Fitting a helical minibinder to an archaeal OB fold

A patch of strands and loops that mixes charged and greasy side chains poses a chemical problem: a binder must pay for stripping water from the charges while finding a close fit to the nonpolar atoms between them. Here the patch belongs to a single-stranded DNA binding protein Ssb-like OB fold domain-containing protein from a Thorarchaeota archaeon, and the binder is a 68-residue helical miniprotein.

Target sequence: MISETRKVDIAELEPKMGDINVSFKVLEKGEINEVTSRSDGSTHRVTDAVVGDSTGTVVIPLWDDSIENLEIGTTYELTNAHTGLFRGNLRLKFGRESELKNVDEEIEEVDFDNDMSQASHDRRRSNRW

Starting binder: NRYERLMRNKRKDLIWLMRRRGVSKDEARSVVARLSDPDALEFLERFQKMSPGESAALLAEIIRRARQ

The predicted pose of the binder on its target:
């Protein structure tokens, strides 16, 4: 039993968070790109998906079978997730221990005007020059 | 009421999907406003089942029906 993990709204996401639980509706999956590992020549598929809740939207990269496992229009809870930055843009990420669960209560309202993954001005408000 | 609120949210989802496919904000809002509730729900469900590359024909159909 893990009673210490925290449920976090999308608008509360910040860089370097770990061990969080996030509920979201899948809104869109992007183009699938193939990446070849330099170390063993294996190929991997990746796409960026947009997910949201009533507080905002965020991007989550999906790899391989995860691309098919998340269905557009469906609400999930992702456990033990964390966040990171890609070129200064916030991303929600599967963690090593993450599990994806369907939830009974679907997310109906999404705040499409609060994109937590938008460009790097979210790095710092106290920029100097 | 709750039904009206749910339908507003469904229409917002459809508008956003159309905008992601290149329809301007104003056009998407205008088109979806002209659809009946059953049509908006049908089109949203169909969008959610399509691959990204297959949505052009659906967009054309949505626009045609909104003009009737």
């Amino acid at each position: 039993m893990i009673s210490e993990t925290r449920k976090v709204d999308i608008a509360e996401l910040e860089p370097k968070m770990g061990d969080i639980n996030v509920s979201f509706k899948v809104l869109e999956k992007g183009e699938i790109n193939e990446v070849t590992s330099r170390s063993d020549g294996s190929t991997h598929r990746v796409t960026d998906a947009v997910v949201g809740d009533s507080t905002g939207t965020v991007v989550i990269p999906l790899w391989d079978d995860s691309i098919e496992n998340l269905e557009i229009g469906t609400t999930y809870e992702l456990t033990n997730a964390h966040t990171g930055l890609f070129r200064g843009n916030l991303r929600l990420k599967f963690g090593r221990e993450s599990e994806l669960k369907n939830v009974d209560e679907e997310i109906e309202e999404v705040d499409f005007d609060n994109d937590m993954s938008q460009a790097s001005h979210d790095r710092r408000r106290s920029n100097r020059w | 009421n709750r039904y009206e609120r749910l339908m507003r949210n469904k229409r917002k989802d459809l508008i956003w999907l159309m905008r992601r496919r290149g329809v301007s904000k104003d056009e998407a809002r205008s088109v979806v406003a002209r659809l009946s509730d059953p049509d908006a729900l049908e089109f949203l469900e169909r969008f959610q089942k399509m691959s990204p590359g297959e949505s052009a024909a659906l967009l054309a159909e949505i626009i045609r029906r909104a003009r009737q």

Every structure and every verdict on binding here is predicted, and none is measured. Mutations are always in the binder, and each candidate is compared with the reference, the best design so far.

At the start, helix 1 supplies most of the interface. Its Trp16 rests on the target's Leu27, Glu28, Val50 and Phe112. Arg20 and Arg21 form salt bridges with target Glu28, and Asp13 with target Lys25. Leu6 and Asn9 lie against the target loop around Glu108, while Gln48, on helix 3, meets target Ile72.

What happens with Asn9 to Gln, Arg21 to Glu and Gln48 to Arg? The candidate ranks far lower, and the prediction cannot place it reliably. Arg21 paired with target Glu28, so a glutamate here would turn attraction into repulsion. That is a plausible cause, though the other mutations may contribute.

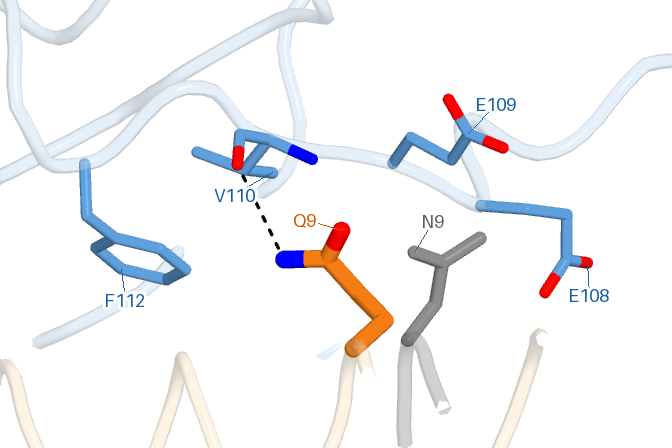
Asn9 to Gln beside target Glu108, Glu109, Val110 and Phe112, with the old side chain gray, the new one orange and target residues blue. Throughout, dashed lines are the polar contacts of just the one model drawn; the text counts only contacts that most of the models share.

How about Arg21 to Tyr with Gln48 to Leu? Predicted affinity is much lower, with no dependable binding position. Leucine ought to suit target Ile72, where Gln48 lay, so suspicion falls on tyrosine, which cannot reproduce the salt bridge to target Glu28.

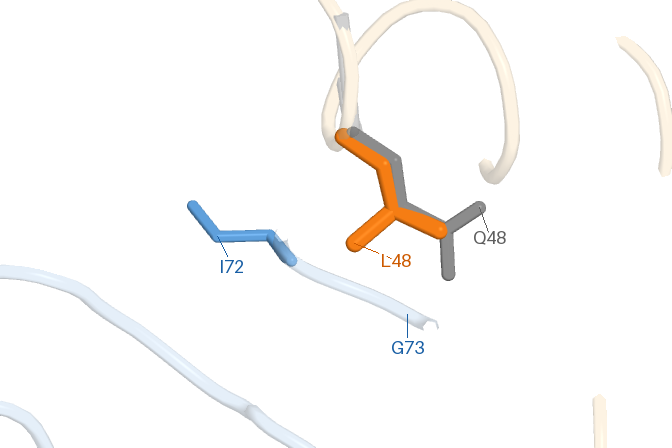
Gln48 to Leu, with target Ile72 and Gly73.

What follows from Leu6 to Gln, Asn9 to Tyr and Gln48 to Met? The ranking is essentially unchanged, and the reference stays. Gln6 and Tyr9 keep the old packing and add hydrogen bonds to target Glu108 and Glu109 respectively, while Met48 still touches target Ile72. The new bonds may merely replace ones these groups would make with water.

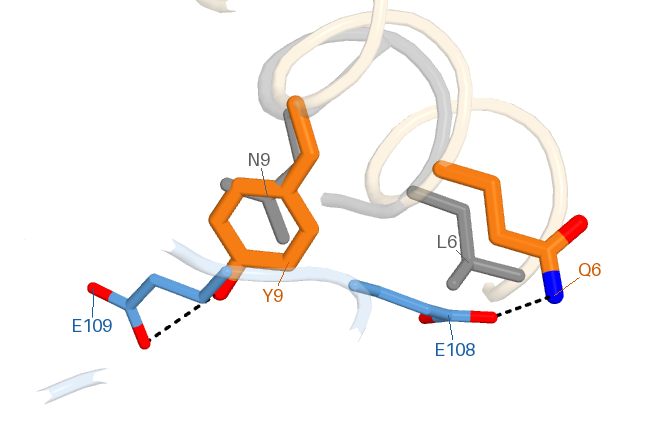
Asn9 to Tyr and Leu6 to Gln, with target Glu108 and Glu109.

How does the binder fare with Asn9 to Lys, Lys12 to His, Asp13 to Leu and Pro52 to Gln? It comes out far behind in the prediction, and its placement is uncertain. Lys12 and Pro52 only grazed the target, but Asp13 had a salt bridge to target Lys25 that leucine cannot form. Losing that acid may matter, although it is not tested alone.

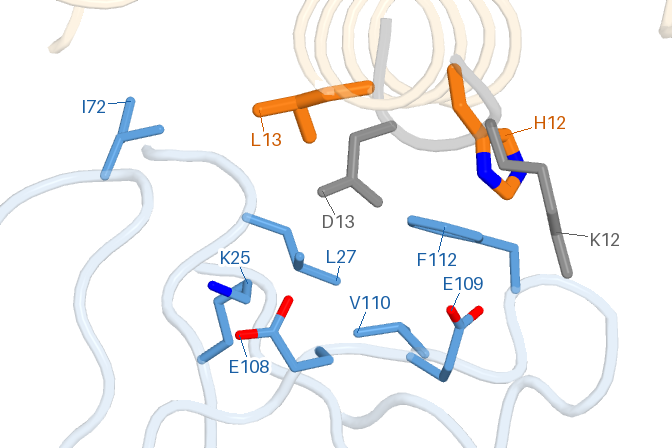
Lys12 to His and Asp13 to Leu, with target residues including Lys25, Leu27 and Phe112.

What about Leu6 to Tyr, Lys12 to His, Arg20 to Lys and Pro52 to Ala? The modelled interface deteriorates sharply, leaving no trustworthy pose. Lysine keeps the charge that Arg20 offered target Glu28 but lacks its broad guanidinium group, and tyrosine adds bulk where Leu6 met target Glu108. The cause remains unresolved.

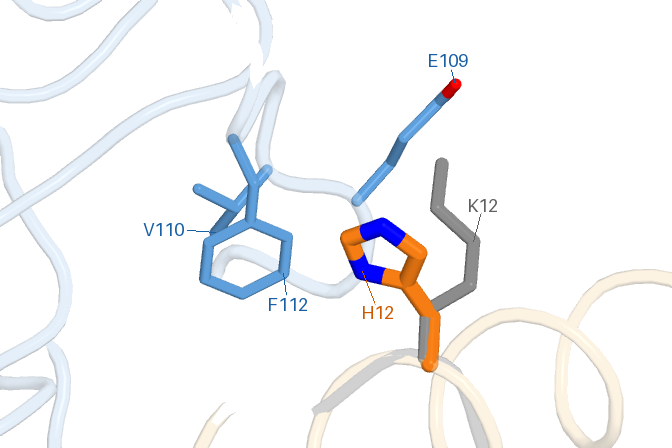
Lys12 to His, with target Glu109, Val110 and Phe112.

Where do Asn9 to Glu, Asp13 to Glu, Gln48 to Arg and Ser51 to Val lead? This candidate ranks higher and becomes the reference, carrying all four forward. Glu13 gives up the salt bridge to target Lys25 and lies against target Phe112, probably helped by its extra methylene. Arg48 keeps the contact with target Ile72, loop residue Val51 brushes target Gly30, and the unchanged Arg2 gains a salt bridge to target Glu108. Glu9 sits close to the like charge of target Glu109, so not every change need be helpful.

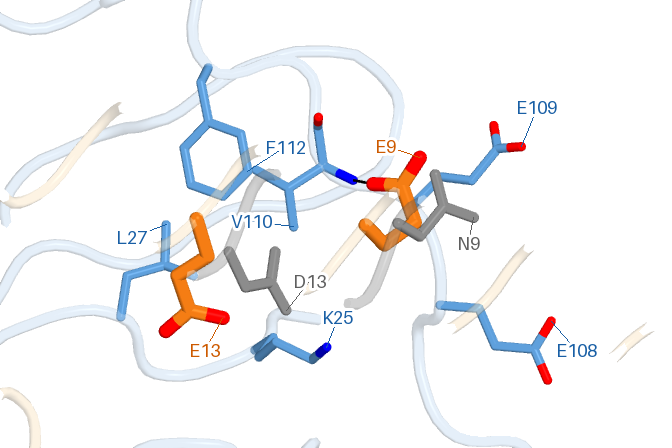
Asn9 to Glu and Asp13 to Glu, with target residues including Lys25, Glu109 and Phe112.

What is the effect of Leu6 to Ala, Arg19 to Ile, Arg20 to Glu and Gly53 to Leu? The candidate is predicted to bind far more weakly, without a settled orientation. In the reference, Arg19 pairs with target Asp113 and Arg20 with target Glu28. Removing one positive charge and reversing the other probably suits this acidic surface poorly.

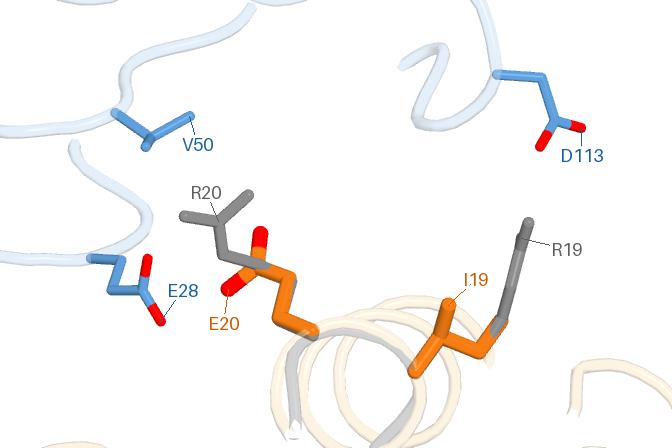
Arg20 to Glu and Arg19 to Ile, with target Glu28, Val50 and Asp113.

What do Trp16 to Tyr and Pro52 to Trp do? Predicted affinity is lower. Tyr16 retains target Phe112 but loses Leu27, Glu28 and Val50, suggesting that a single ring cannot span the patch as the indole does. Trp52 trades target Glu28 and Gly30 for Glu31. New contacts, from the binder's own Lys25 to target Asp113 and from Arg48 to target Gly73, do not make up the difference.

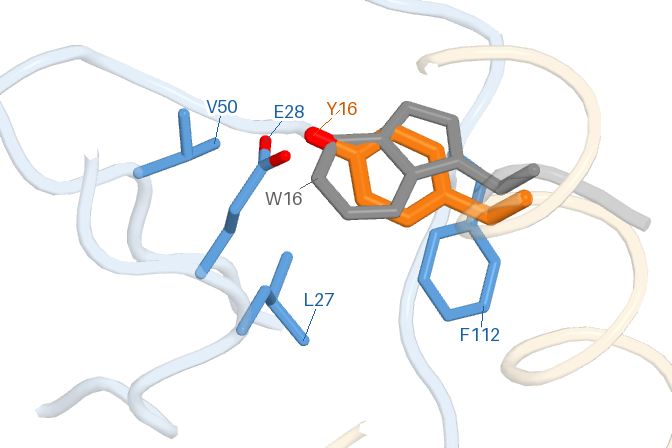
Trp16 to Tyr, with target Leu27, Glu28, Val50 and Phe112.

How do Arg2 to Tyr and Arg20 to Lys compare? The candidate comes out behind in the prediction. Lys20 preserves both the packing and the salt bridge with target Glu28. Tyr2, however, replaces a salt bridge to target Glu108 with a glancing touch, and Leu6 loses that residue too. The visible damage is at the start of helix 1, though lysine may carry its own cost.

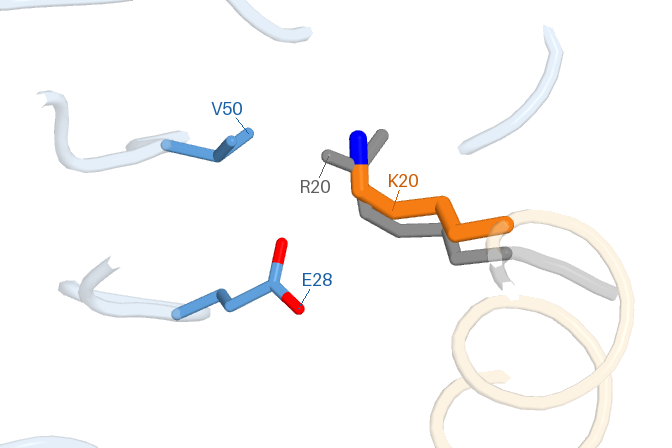
Arg20 to Lys, with target Glu28 and Val50.

What comes of Arg2 to Glu, Glu13 to Arg and Arg21 to His? The design ranks much lower and cannot be positioned with confidence. Glu2 would repel target Glu108, and histidine, short and mostly neutral, is a poor substitute beside target Glu28. Position 13, which lay on target Phe112, also turns positive near target Lys25. Any of these could hurt.

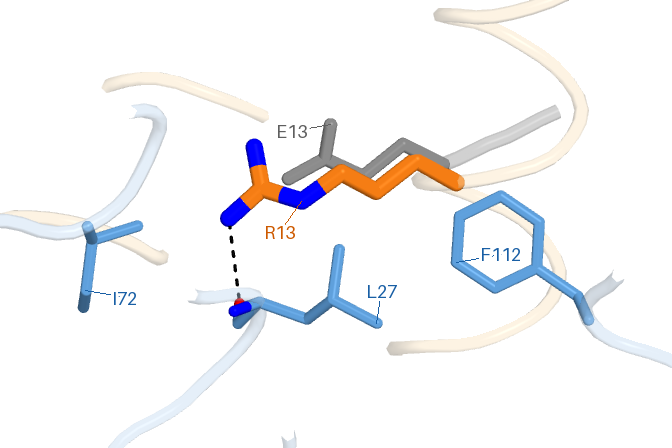
Glu13 to Arg, with target Leu27, Ile72 and Phe112.

And Trp16 to Met with Arg48 to Asn? The modelled interface deteriorates severely, and no reliable complex emerges. Methionine is hydrophobic but lacks the flat face that covered target Leu27, Val50 and Phe112, while asparagine has less reach toward target Ile72. Lost packing is a reasonable explanation.

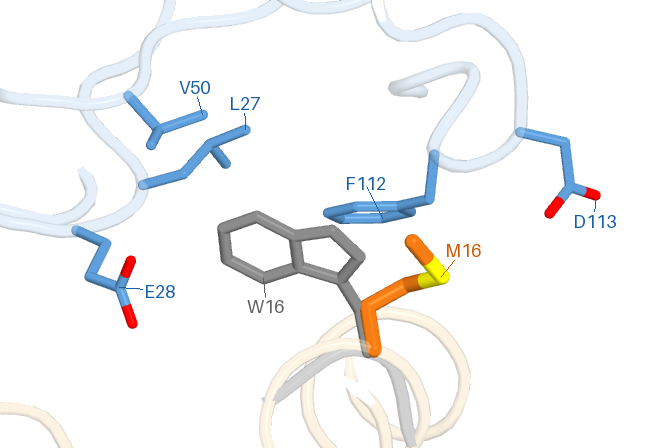
Trp16 to Met, with target residues including Leu27, Val50 and Phe112.

What results from Arg2 to Lys and Arg20 to His? Predicted affinity is far lower, and the pose is in doubt. Lys2 could in principle still pair with target Glu108. His20 gives up both length and dependable charge against target Glu28, making it the likelier source of trouble.

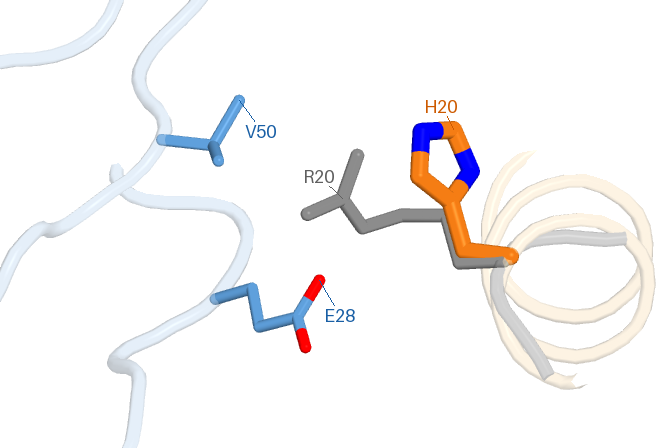
Arg20 to His, with target Glu28 and Val50.

What if the mutations are Arg5 to Asn, Arg20 to Asn, Arg21 to Gln and Arg48 to Ser? The candidate falls far behind in the prediction, with no clear docking position. Neutral amides cannot replace the salt bridges from Arg5 to target Glu108 or from Arg20 and Arg21 to target Glu28, and serine offers target Ile72 little surface. Polarity alone seems insufficient.

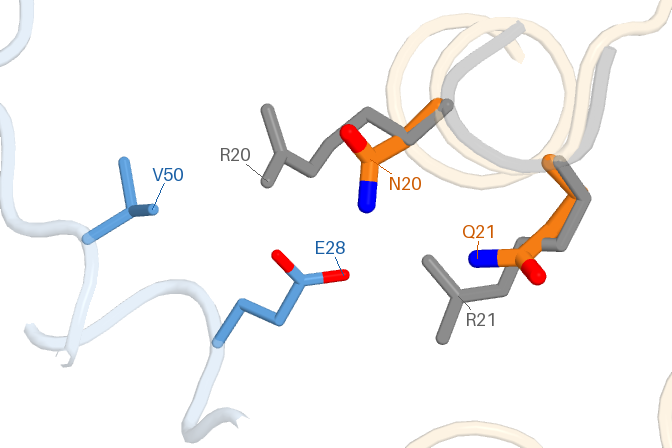
Arg20 to Asn and Arg21 to Gln, with target Glu28 and Val50.

How does the binder respond to Glu9 to Asp, Lys12 to Ile, Glu13 to Lys and Leu17 to Phe? It is predicted to bind much more weakly, in no well-defined pose. Lys12 and Glu13 both lean on target Phe112 in the reference, and Leu17 skims target Leu27 and Glu28. Branching, charge reversal and added bulk may together disturb the surroundings of Trp16.

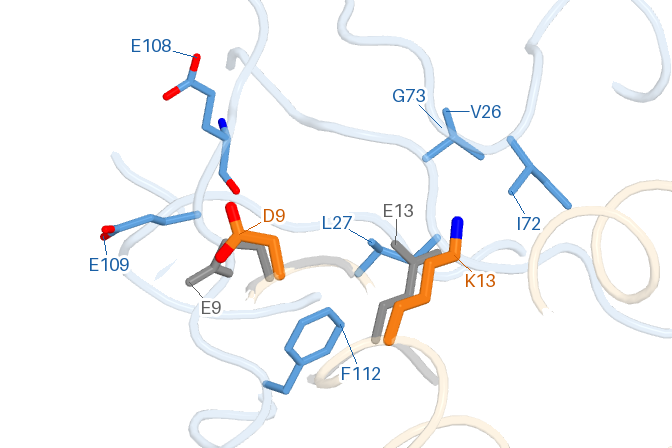
Glu13 to Lys and Glu9 to Asp, with target residues including Leu27, Glu109 and Phe112.

What changes with Glu54 to Lys and Ile62 to Val? The modelled interface improves, and both mutations pass into the new reference. Neither position, in a loop and in helix 4 respectively, touches the target steadily before or after, and Pro52 loses target Gly30. The contacts do not explain the gain; added positive charge near an acidic surface is one possibility.

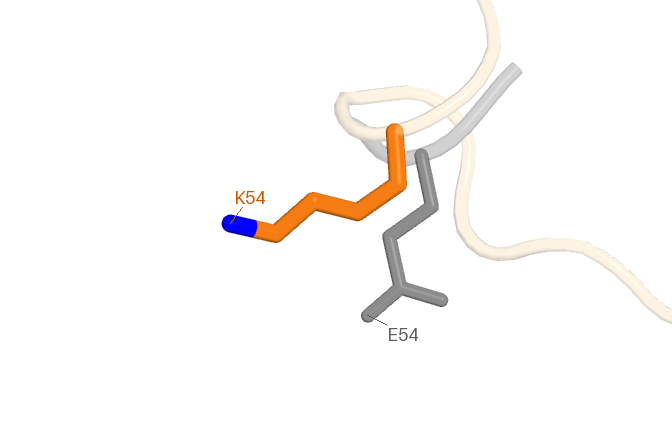
Glu54 to Lys, with no target residue close enough to be drawn.

What about Glu9 to Arg, Trp16 to Arg and Arg48 to Leu? The result ranks far lower and has no credible placement. On paper, Arg9 relieves repulsion with target Glu109, and Leu48 relieves it with target Lys25. But Arg16 puts a charge on the largely nonpolar patch the indole covered, which probably outweighs any benefit.

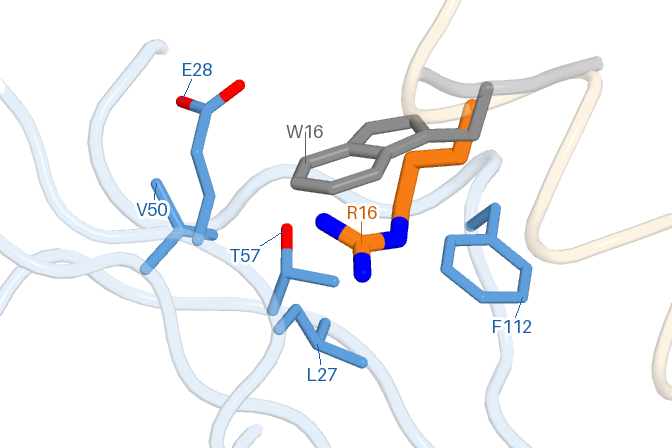
Trp16 to Arg, with target Leu27, Glu28, Val50, Thr57 and Phe112.

Where do Glu9 to Tyr and Arg20 to Tyr leave the design? Its predicted affinity is much lower, with the binding position unresolved. Tyr9 was tolerated beside target Glu109 earlier, albeit in a different background. That points toward Tyr20, which cannot form a salt bridge with target Glu28.

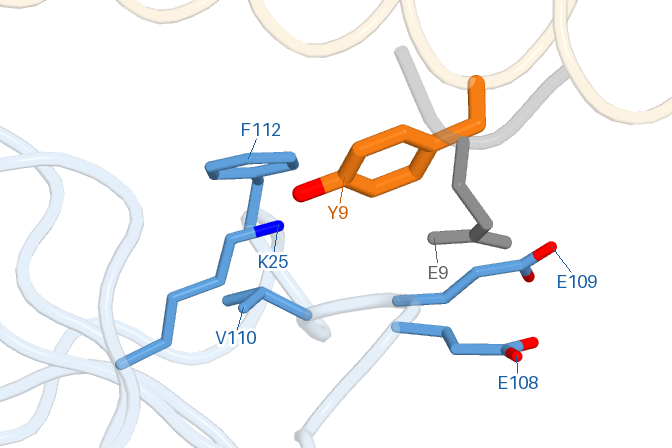
Glu9 to Tyr, with target residues including Glu108, Glu109 and Phe112.

What do Lys10 to Arg, Pro38 to Ala and Met50 to Thr bring? The candidate comes out ahead in the prediction, and the reference takes on all three. None of these positions, in helix 1, helix 3 and a loop, holds a steady target contact in either design. An effect on the binder's own fold is conceivable, but the interface offers no explanation.

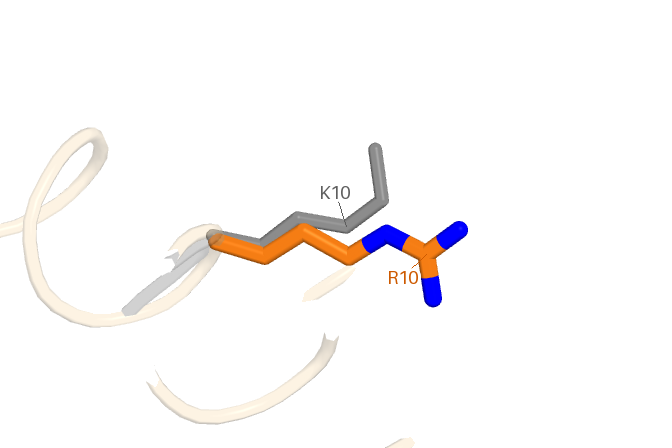
Lys10 to Arg, with no target residue near enough to be drawn.

What happens with Glu9 to Asn, Trp16 to Phe, Val51 to Pro and Ile63 to Lys? The modelled interface deteriorates greatly, so the reference stands. Phe16 keeps target Leu27, Val50 and Phe112 but loses Glu28. Pro51 drops its light contacts, and Lys63 makes none. Arg19 loses target Asp113, and Arg5 switches from target Glu108 to Glu109. New hydrogen bonds, from Asn9 to the backbone of target Val110 and from the Gly53 backbone to target Glu31, do not compensate. The smaller ring may shift helix 1, though Lys63 could also disturb the fold.

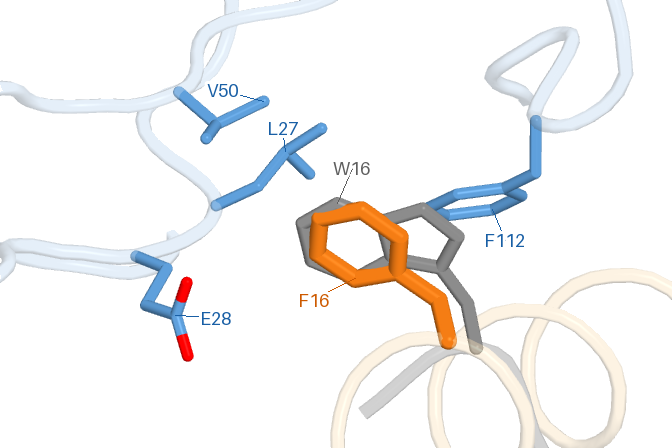
Trp16 to Phe, with target Leu27, Glu28, Val50 and Phe112.

The best design overall carries Glu9, Arg10, Glu13, Ala38, Arg48, Thr50, Val51, Lys54 and Val62. It ranks far higher than the start, and its interface is predicted with confidence.

Final binder: NRYERLMRERRKELIWLMRRRGVSKDEARSVVARLSDADALEFLERFRKTVPGKSAALLAEVIRRARQ

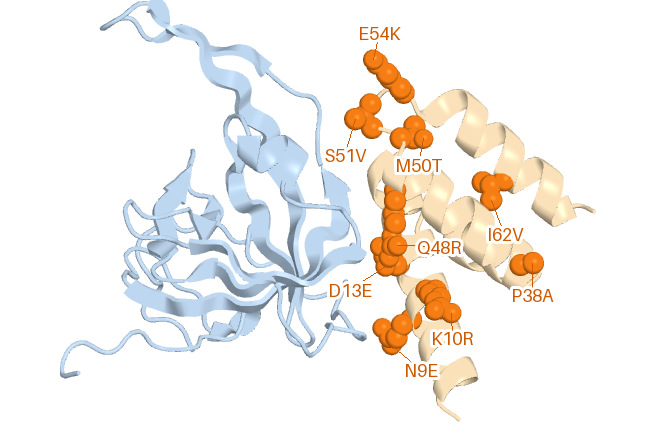
The whole final complex, target pale blue and binder pale orange, with side chains that differ from the start as orange spheres.

The predictions favor a helix with a broad aromatic anchor and long positive side chains facing the target's acids. Trp16 covers target Leu27, Glu28, Val50 and Phe112. Arg20 and Arg21 pair with target Glu28, Arg19 with target Asp113, and Arg2 and Arg5 with target Glu108, which Leu6 also touches. Lys12 and Glu13 flank target Phe112, and in the final model Glu13 also pairs with target Lys25. Position 48 accommodates a long side chain against target Ile72, and Pro52 rests on target Glu28.

The predictions argue against smaller or charged replacements for Trp16, neutral or acidic replacements for the arginines of helix 1 that meet the target, and loss of the acid at position 13. They tolerate like charges near Glu9 and Arg48, do not reliably reward extra hydrogen bonds, and can improve through changes away from the interface. Because every candidate combines mutations, these preferences are inferences from recurring patterns.